The surface this nanobody covers on its target, a PadR family transcriptional regulator from Chloroflexota, combines a helix bearing acidic and aromatic side chains with neighbouring strands rich in positive charge. Nothing here is measured: structures and binding outcomes alike are computed.

Target sequence: MQLQHQMRKGSTPLLILSLLAEQPMYGYQMARELEQRSEGYFEMKEGLLYPALHQMERDGLLKSEWRRVAGSRRRKYYFITEEGRKVLASSVAEWTTFTEELMRVIGGGGHVEPKSIPG

Starting nanobody: EVQLVESGGGLVQPGGSLRLSCAASGFTFKKKFAIGWVRRAPGKGEELVARINAGSGSTSYADSVKGRFTISADISKNTAYLQMNSLRVEDTAVYYCARGFFPGSDYLEAYDYWGQGTLVTVSS

This is the structural model for those sequences.
């Protein structure tokens, strides 16, 4: 239906892996980071976020643990695994190639000679 | 320090009623928070049975307790309640009060402060 919608849904695991590669985070923290960094473009609702996190943990890309934060406060933190890092790297490469080839086909640079600068 | 203290648990016969209370201190009930009741039955995991957005009054219930349990909040007393009617043996559990950082959350992961729990036993 909507290409944009499919791209957002398909990019959720990549975005989660990218955040967790920087540091462990809990669910609300990830949602807040995505919204801030994308200036609202990626609105991560808990109904999308938590099922994705749970599936990625079952797939071995993440692990989680409950941590006490302060007093009676506890949060479930997620951590990227070594397998998750491998998937992140390959996903970035695939997206890069996909984007480059897509733009080549739809014509923005279909006739562009590399510019040479004479010395 | 944020604290949540549950009370009102006890032994009750099937078909009976109990009212649990959750007194909060260290924060004031506001629109931003969900207050939830979570139960842990013997040998079972945790189940969010009811939650309320203390500001809006919006509520949600697990299917297992719909029509029997009612969550409410008294902002002036900084206290939430769980009215449990038509109790069944399977309602036997330790009941915890919890505060969530997503308004109106139905996910246990979104609840970051927990009380010590109060035991409810439903038995003949």
């Amino acid at each position: 239906m909507q290409l944009q919608h499919q791209m957002r849904k398909g990019s959720t695991p990549l975005l989660i892996l990218s955040l967790l590669a920087e540091q462990p985070m809990y669910g609300y923290q990830m949602a807040r980071e995505l919204e801030q960094r994308s200036e609202g473009y990626f609105e991560m609702k808990e109904g999308l976020l938590y099922p994705a996190l749970h599936q990625m943990e079952r797939d071995g890309l993440l692990k989680s643990e409950w941590r006490r934060v302060a007093g009676s406060r506890r949060r479930k933190y997620y951590f990227i695994t070594e397998e998750g890092r491998k998937v992140l790297a390959s996903s970035v490469a695939e997206w890069t190639t996909f984007t480059e080839e897509l733009m080549r086909v739809i014509g923005g640079g279909g006739h562009v000679e590399p510019k040479s600068i004479p010395g | 320090e944020v604290q949540l203290v549950e009370s009102g648990g006890g032994l009750v016969q099937p078909g009976g009623s109990l009212r649990l209370s959750c007194a909060a201190s260290g924060f004031t009930f506001k629109k931003k928070f969900a207050i939830g009741w979570v139960r842990r039955a013997p040998g079972k995991g945790e189940e969010l049975v009811a939650r309320i957005n203390a500001g809006s009054g919006s509520t949600s219930y697990a299917d297992s307790v719909k029509g029997r349990f009612t969550i409410s909040a008294d902002i002036s007393k900084n206290t939430a309640y769980l009215q449990m009617n038509s109790l069944r043996v399977e309602d036997t559990a330790v009941y915890y009060c919890a505060r969530g950082f997503f308004p109106g959350s139905d996910y246990l992961e979104a609840y970051d402060y927990w009380g010590q729990g109060t035991l409810v036993t439903v038995s003949s």

Numbering runs sequentially along each chain rather than by an antibody scheme. Initially, the binder's CDR3 loop makes most of the contacts, meeting target E46, Y50 and H54 on the helix and R73, R74, K76 and Y78 on the strands. Each step modifies the baseline, the best design so far.

Problem: What is the predicted effect of E109D with D112E on binding?

Solution: Positive, and both CDR3 substitutions enter the baseline. The shorter D109 keeps the hydrogen bonds to target H54 and Y78 and the salt bridge to K76. E112 keeps the backbone hydrogen bond to target R74 and adds salt bridges to R73 and R75, plausibly through its longer reach. Framework W114 also gains contact with target W66 and S72.

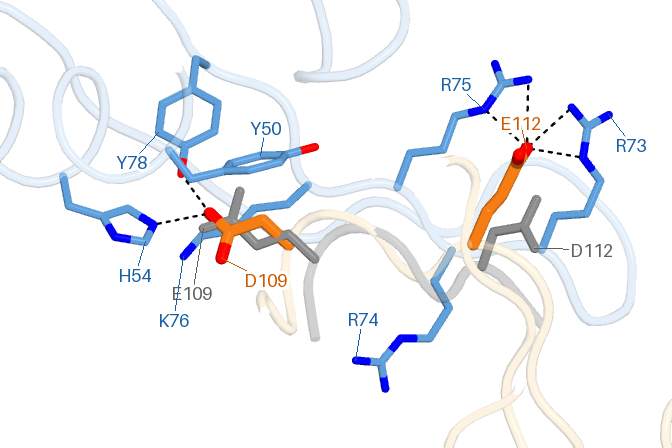
E109D and D112E, with old side chains gray and new ones orange, beside target H54, R73, R75 and Y78 in blue. Throughout, dashed lines are the polar contacts of just the one model drawn; the text counts only contacts that most of the models share.

Problem: Is predicted binding increased, decreased or unchanged by A110Y?

Solution: Sharply decreased. A110, in CDR3, rests against target Y50, and with tyrosine no reliable binding pose emerges. The ring is probably too bulky.

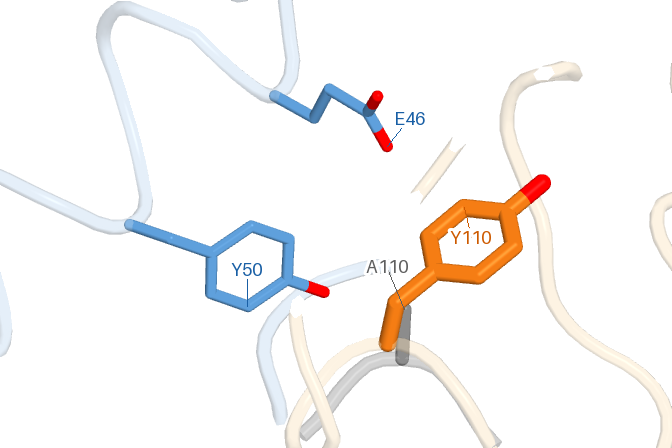
A110Y beside target E46 and Y50.

Problem: Is A110V expected to make a better binder?

Solution: Yes, and it joins the baseline. Valine still sits against target Y50, perhaps filling the space better than alanine without tyrosine's bulk. The gain comes despite losses elsewhere, including binder S105's hydrogen bond to target E46.

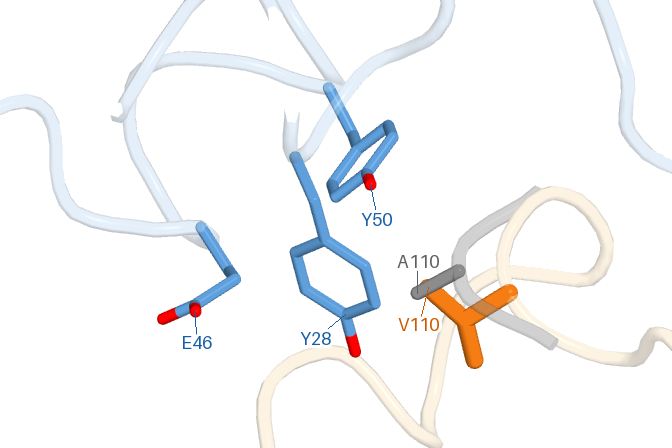
A110V with target Y28, E46 and Y50.

Problem: What effect do F101E and F102S, both in CDR3, have on modelled binding?

Solution: A positive one, and both are kept. F101 only grazes target R73, and F102 has no stable partner. Now E101 forms a salt bridge with target R73, while S102 and S105 hydrogen-bond to target E46. Polar groups seem to suit these charged neighbours, although binder R99 ends up near the target's like-charged R73.

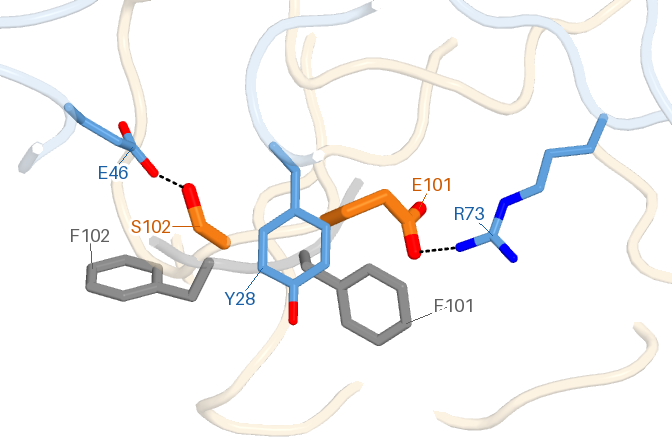
F101E and F102S with target Y28, E46 and R73.

Problem: Does Y107N raise, lower or preserve predicted binding?

Solution: It lowers it greatly, leaving no trustworthy pose. Y107, in CDR3, lies across target E46, Y50 and P51, a stretch of helix that asparagine is probably too small to cover.

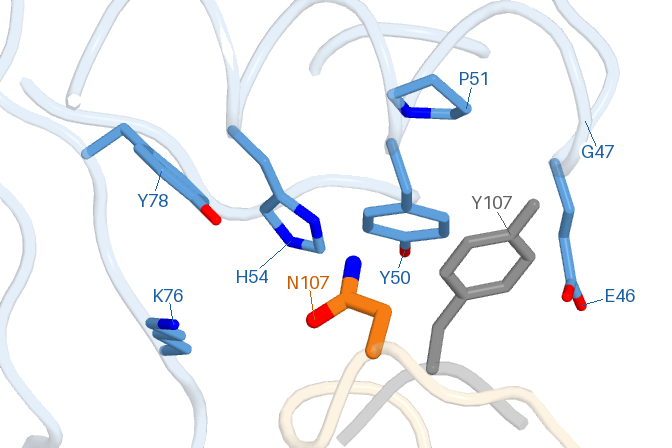
Y107N laid onto the baseline pose, near target E46, Y50 and P51.

Problem: Do S102F and V110S make a better binder?

Solution: No, a worse one is predicted. F102 trades serine's hydrogen bond for packing against target Y28, E46 and Y50. S110 still touches target Y50 but offers less nonpolar surface, and binder E101 loses its salt bridge.

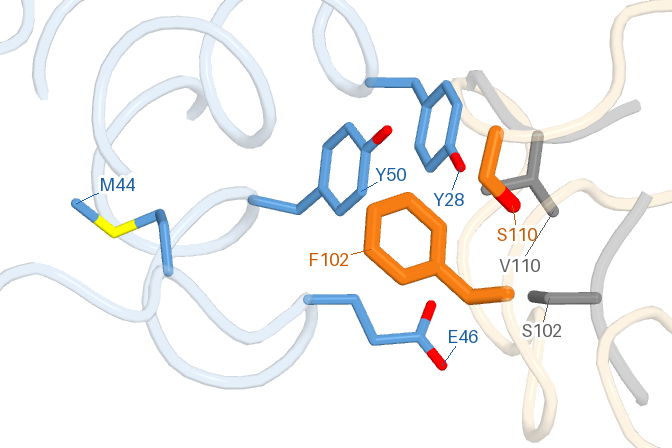
S102F and V110S with target Y28, E46 and Y50.

Problem: What is the computed effect of V110A with E112D?

Solution: Negative. Alanine only brushes target Y50, and D112 holds target R73 but loses R75. Both shorter side chains give up contact, so either could be responsible.

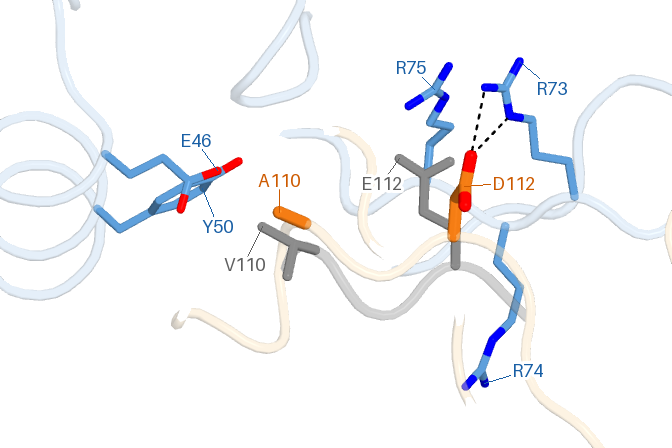
V110A and E112D with target Y50, R73 and R75.

Problem: Is expected binding increased, decreased or unchanged by F29D with E112D?

Solution: Decreased. Binder position 29, in CDR1, makes no lasting target contact either way. D112 retains the salt bridges here, though its packing moves from target R74 and R75 to R73. The contacts do not clearly explain the decline.

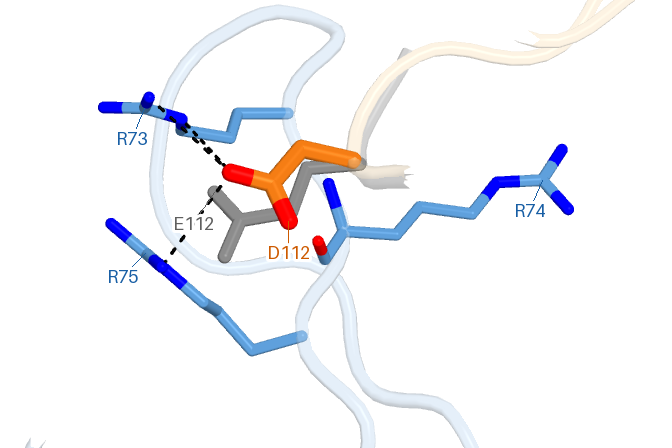
E112D beside target R73, R74 and R75.

Problem: Does combining S102F and E112D improve the binder?

Solution: No, it is predicted to be far worse, and the pose shifts. F102 loses the hydrogen bond to target E46 and finds no replacement. D112 keeps target R73 but loses both R75 and the backbone bond to R74.

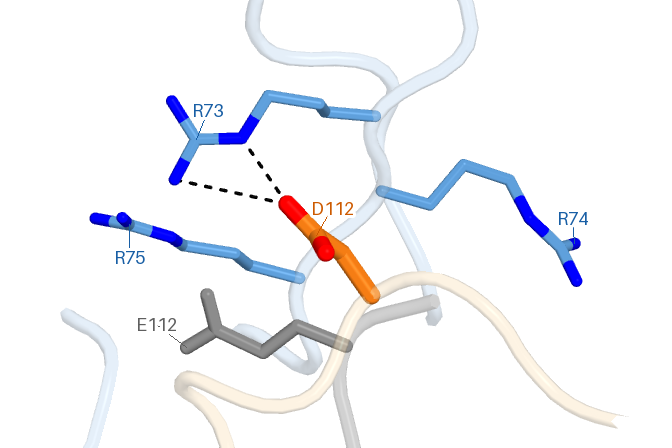
E112D with target R73, R74 and R75.

Problem: What is the modelled effect of S105N?

Solution: Strongly negative, with no dependable pose. Serine hydrogen-bonds to target E46. Asparagine can also donate hydrogen bonds, so size or geometry probably matters here.

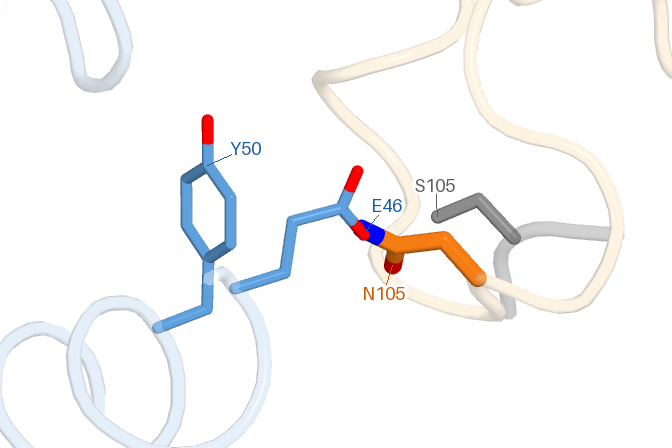
S105N laid onto the baseline pose, near target E46 and Y50.

Problem: Does predicted binding rise, fall or hold with E101W and D109T?

Solution: It falls steeply, and the binder cannot be placed with confidence. The pair removes the acids that engage target R73, H54 and Y78, probably a poor trade beside such positively charged strands.

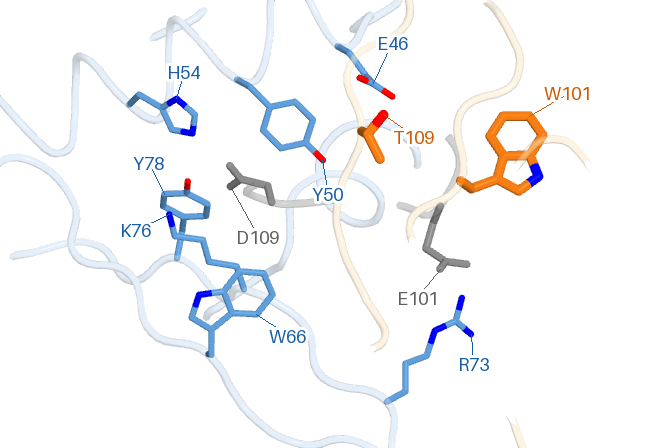
E101W and D109T laid onto the baseline pose, near target H54, R73 and Y78.

Problem: Do E101Q and L108V yield a better binder?

Solution: No, the prediction is worse. Neutral glutamine loses the salt bridge to target R73, and binder S102 loses its hydrogen bond. CDR3 position 108 only skims target W66 either way, making the missing charge the likelier cause.

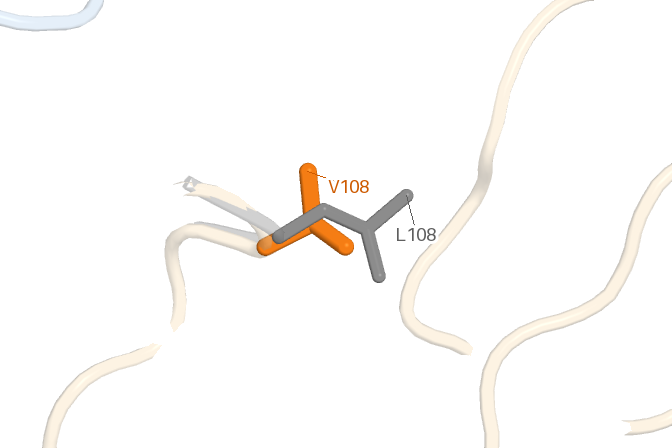
L108V, with no target residue close enough to be drawn.

Problem: How do S102R and E112D affect computed binding?

Solution: Very negatively, even though arginine forms a salt bridge with target E46 and leans on Y28. D112 loses target R75, and binder Y113 loses its hydrogen bond to target R73. These contacts do not fully explain so large a drop.

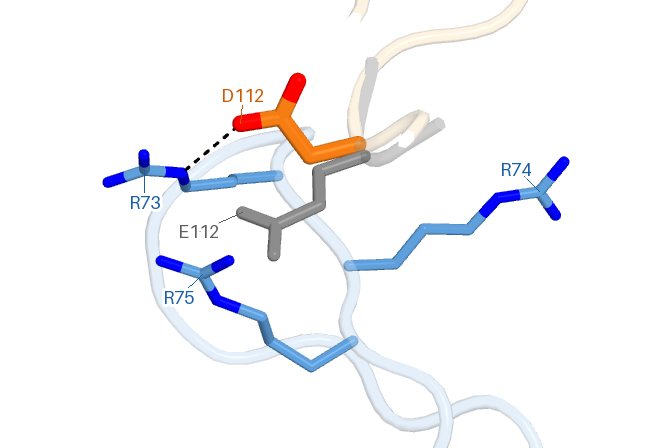
E112D near target R73, R74 and R75.

Problem: Do V110S and E112D increase, decrease or maintain predicted binding?

Solution: They decrease it. S110 lets go of target Y50, and D112 of target R75. Binder S102 and S105 also lose their bonds to target E46, suggesting a loosened loop.

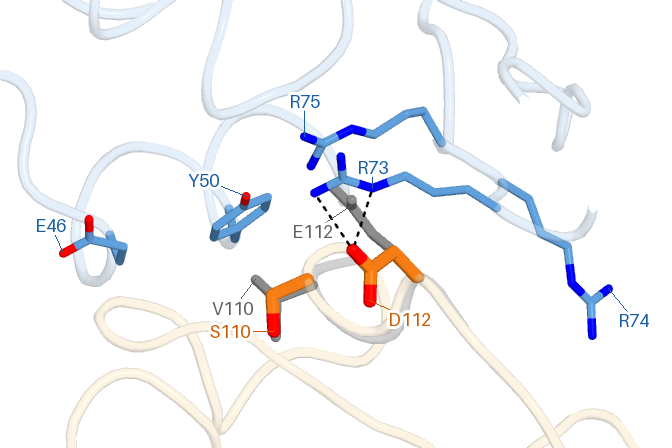
V110S and E112D with target E46, Y50, R73 and R75.

Problem: Is the binder better with S105V and D109T?

Solution: No, it is modelled as much worse, with no convincing pose. Valine lacks the hydroxyl that bonds to target E46, and threonine lacks the carboxylate that meets target H54 and Y78. Either loss could matter.

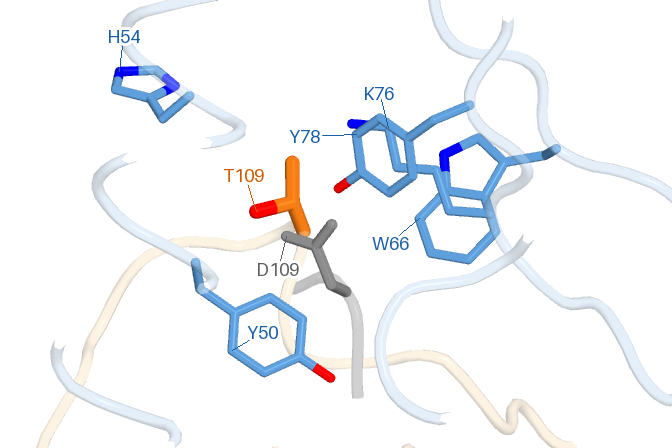
D109T with target Y50, H54 and Y78.

Problem: What is the expected effect of S105L with Y107D?

Solution: Severely negative, and the pose is uncertain. Leucine cannot replace serine's hydrogen bond, while aspartate removes the ring covering the helix and may repel target E46.

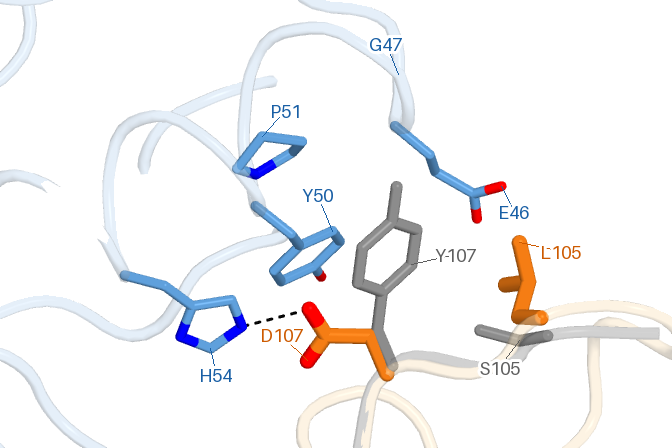
S105L and Y107D with target E46, Y50 and P51.

Problem: Is computed binding increased, decreased or unchanged by S102F with D109E?

Solution: Decreased. E109 keeps the hydrogen bonds to target H54 and Y78 and adds packing, but F102 gives up the bond to target E46 without gaining a stable partner.

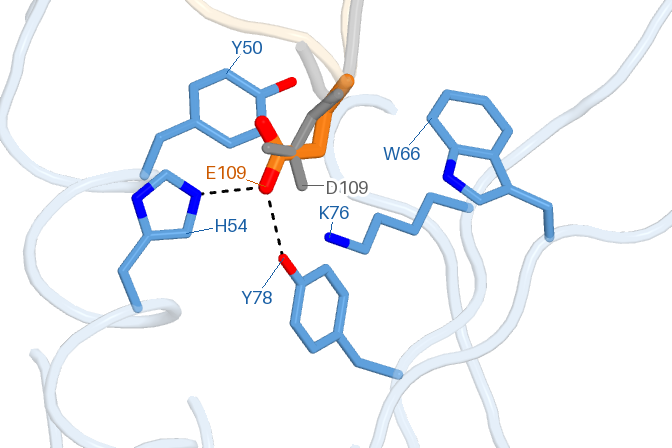
D109E with target Y50, H54, K76 and Y78.

Problem: Do D109E and E112D make a better binder?

Solution: No, a worse one is predicted. E109 gains a salt bridge to target K76, but D112 loses target R75 and binder E101 loses its bridge to target R73. This reverses the first step and again suggests that the placement of charge matters, since the net charge is unchanged.

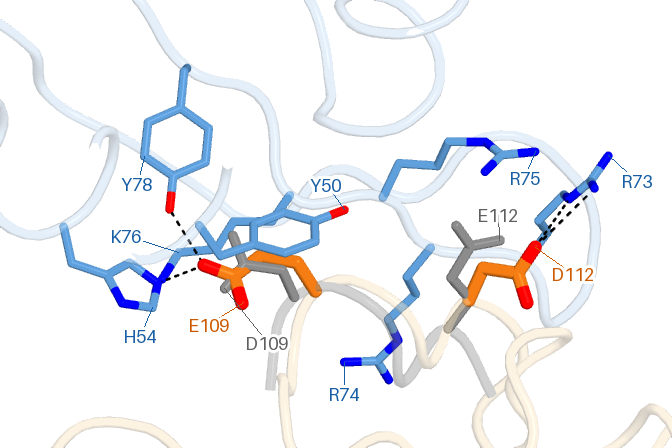
D109E and E112D with target H54, R73, R75 and K76.

The best design overall carries F101E, F102S, E109D, A110V and D112E. It is predicted to bind far better than the starting nanobody, with moderate confidence in its modelled interface.

Final sequence: EVQLVESGGGLVQPGGSLRLSCAASGFTFKKKFAIGWVRRAPGKGEELVARINAGSGSTSYADSVKGRFTISADISKNTAYLQMNSLRVEDTAVYYCARGESPGSDYLDVYEYWGQGTLVTVSS

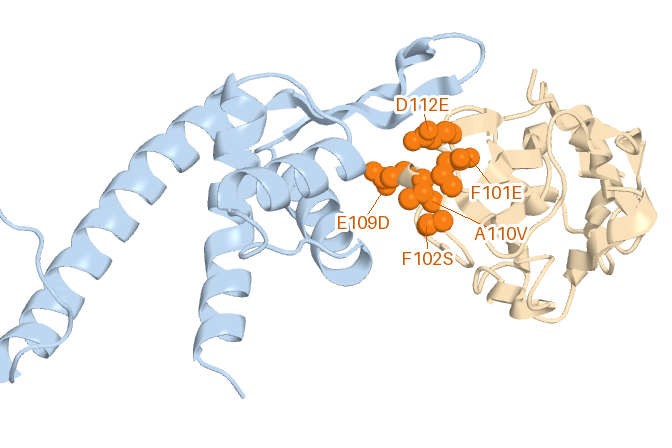
The final complex, with the target pale blue, the binder pale orange and the substituted side chains as orange spheres.

Against this target, the predictions favor a CDR3 with carefully placed acids: glutamate at 101 for target R73, glutamate at 112 for target R73 and R75, and aspartate at 109 for target H54 and Y78. Along the helix, they favor serines at 102 and 105 for target E46, with tyrosine at 107 and a compact, nonpolar valine at 110 against target Y50.

The evidence is most direct at binder positions 105, 107 and 110, since the others change only in pairs. The predictions argue against enlarging the serines, removing the ring at 107, putting a bulky ring at 110, shortening the acid at 112, or neutralizing the acids at 101 and 109.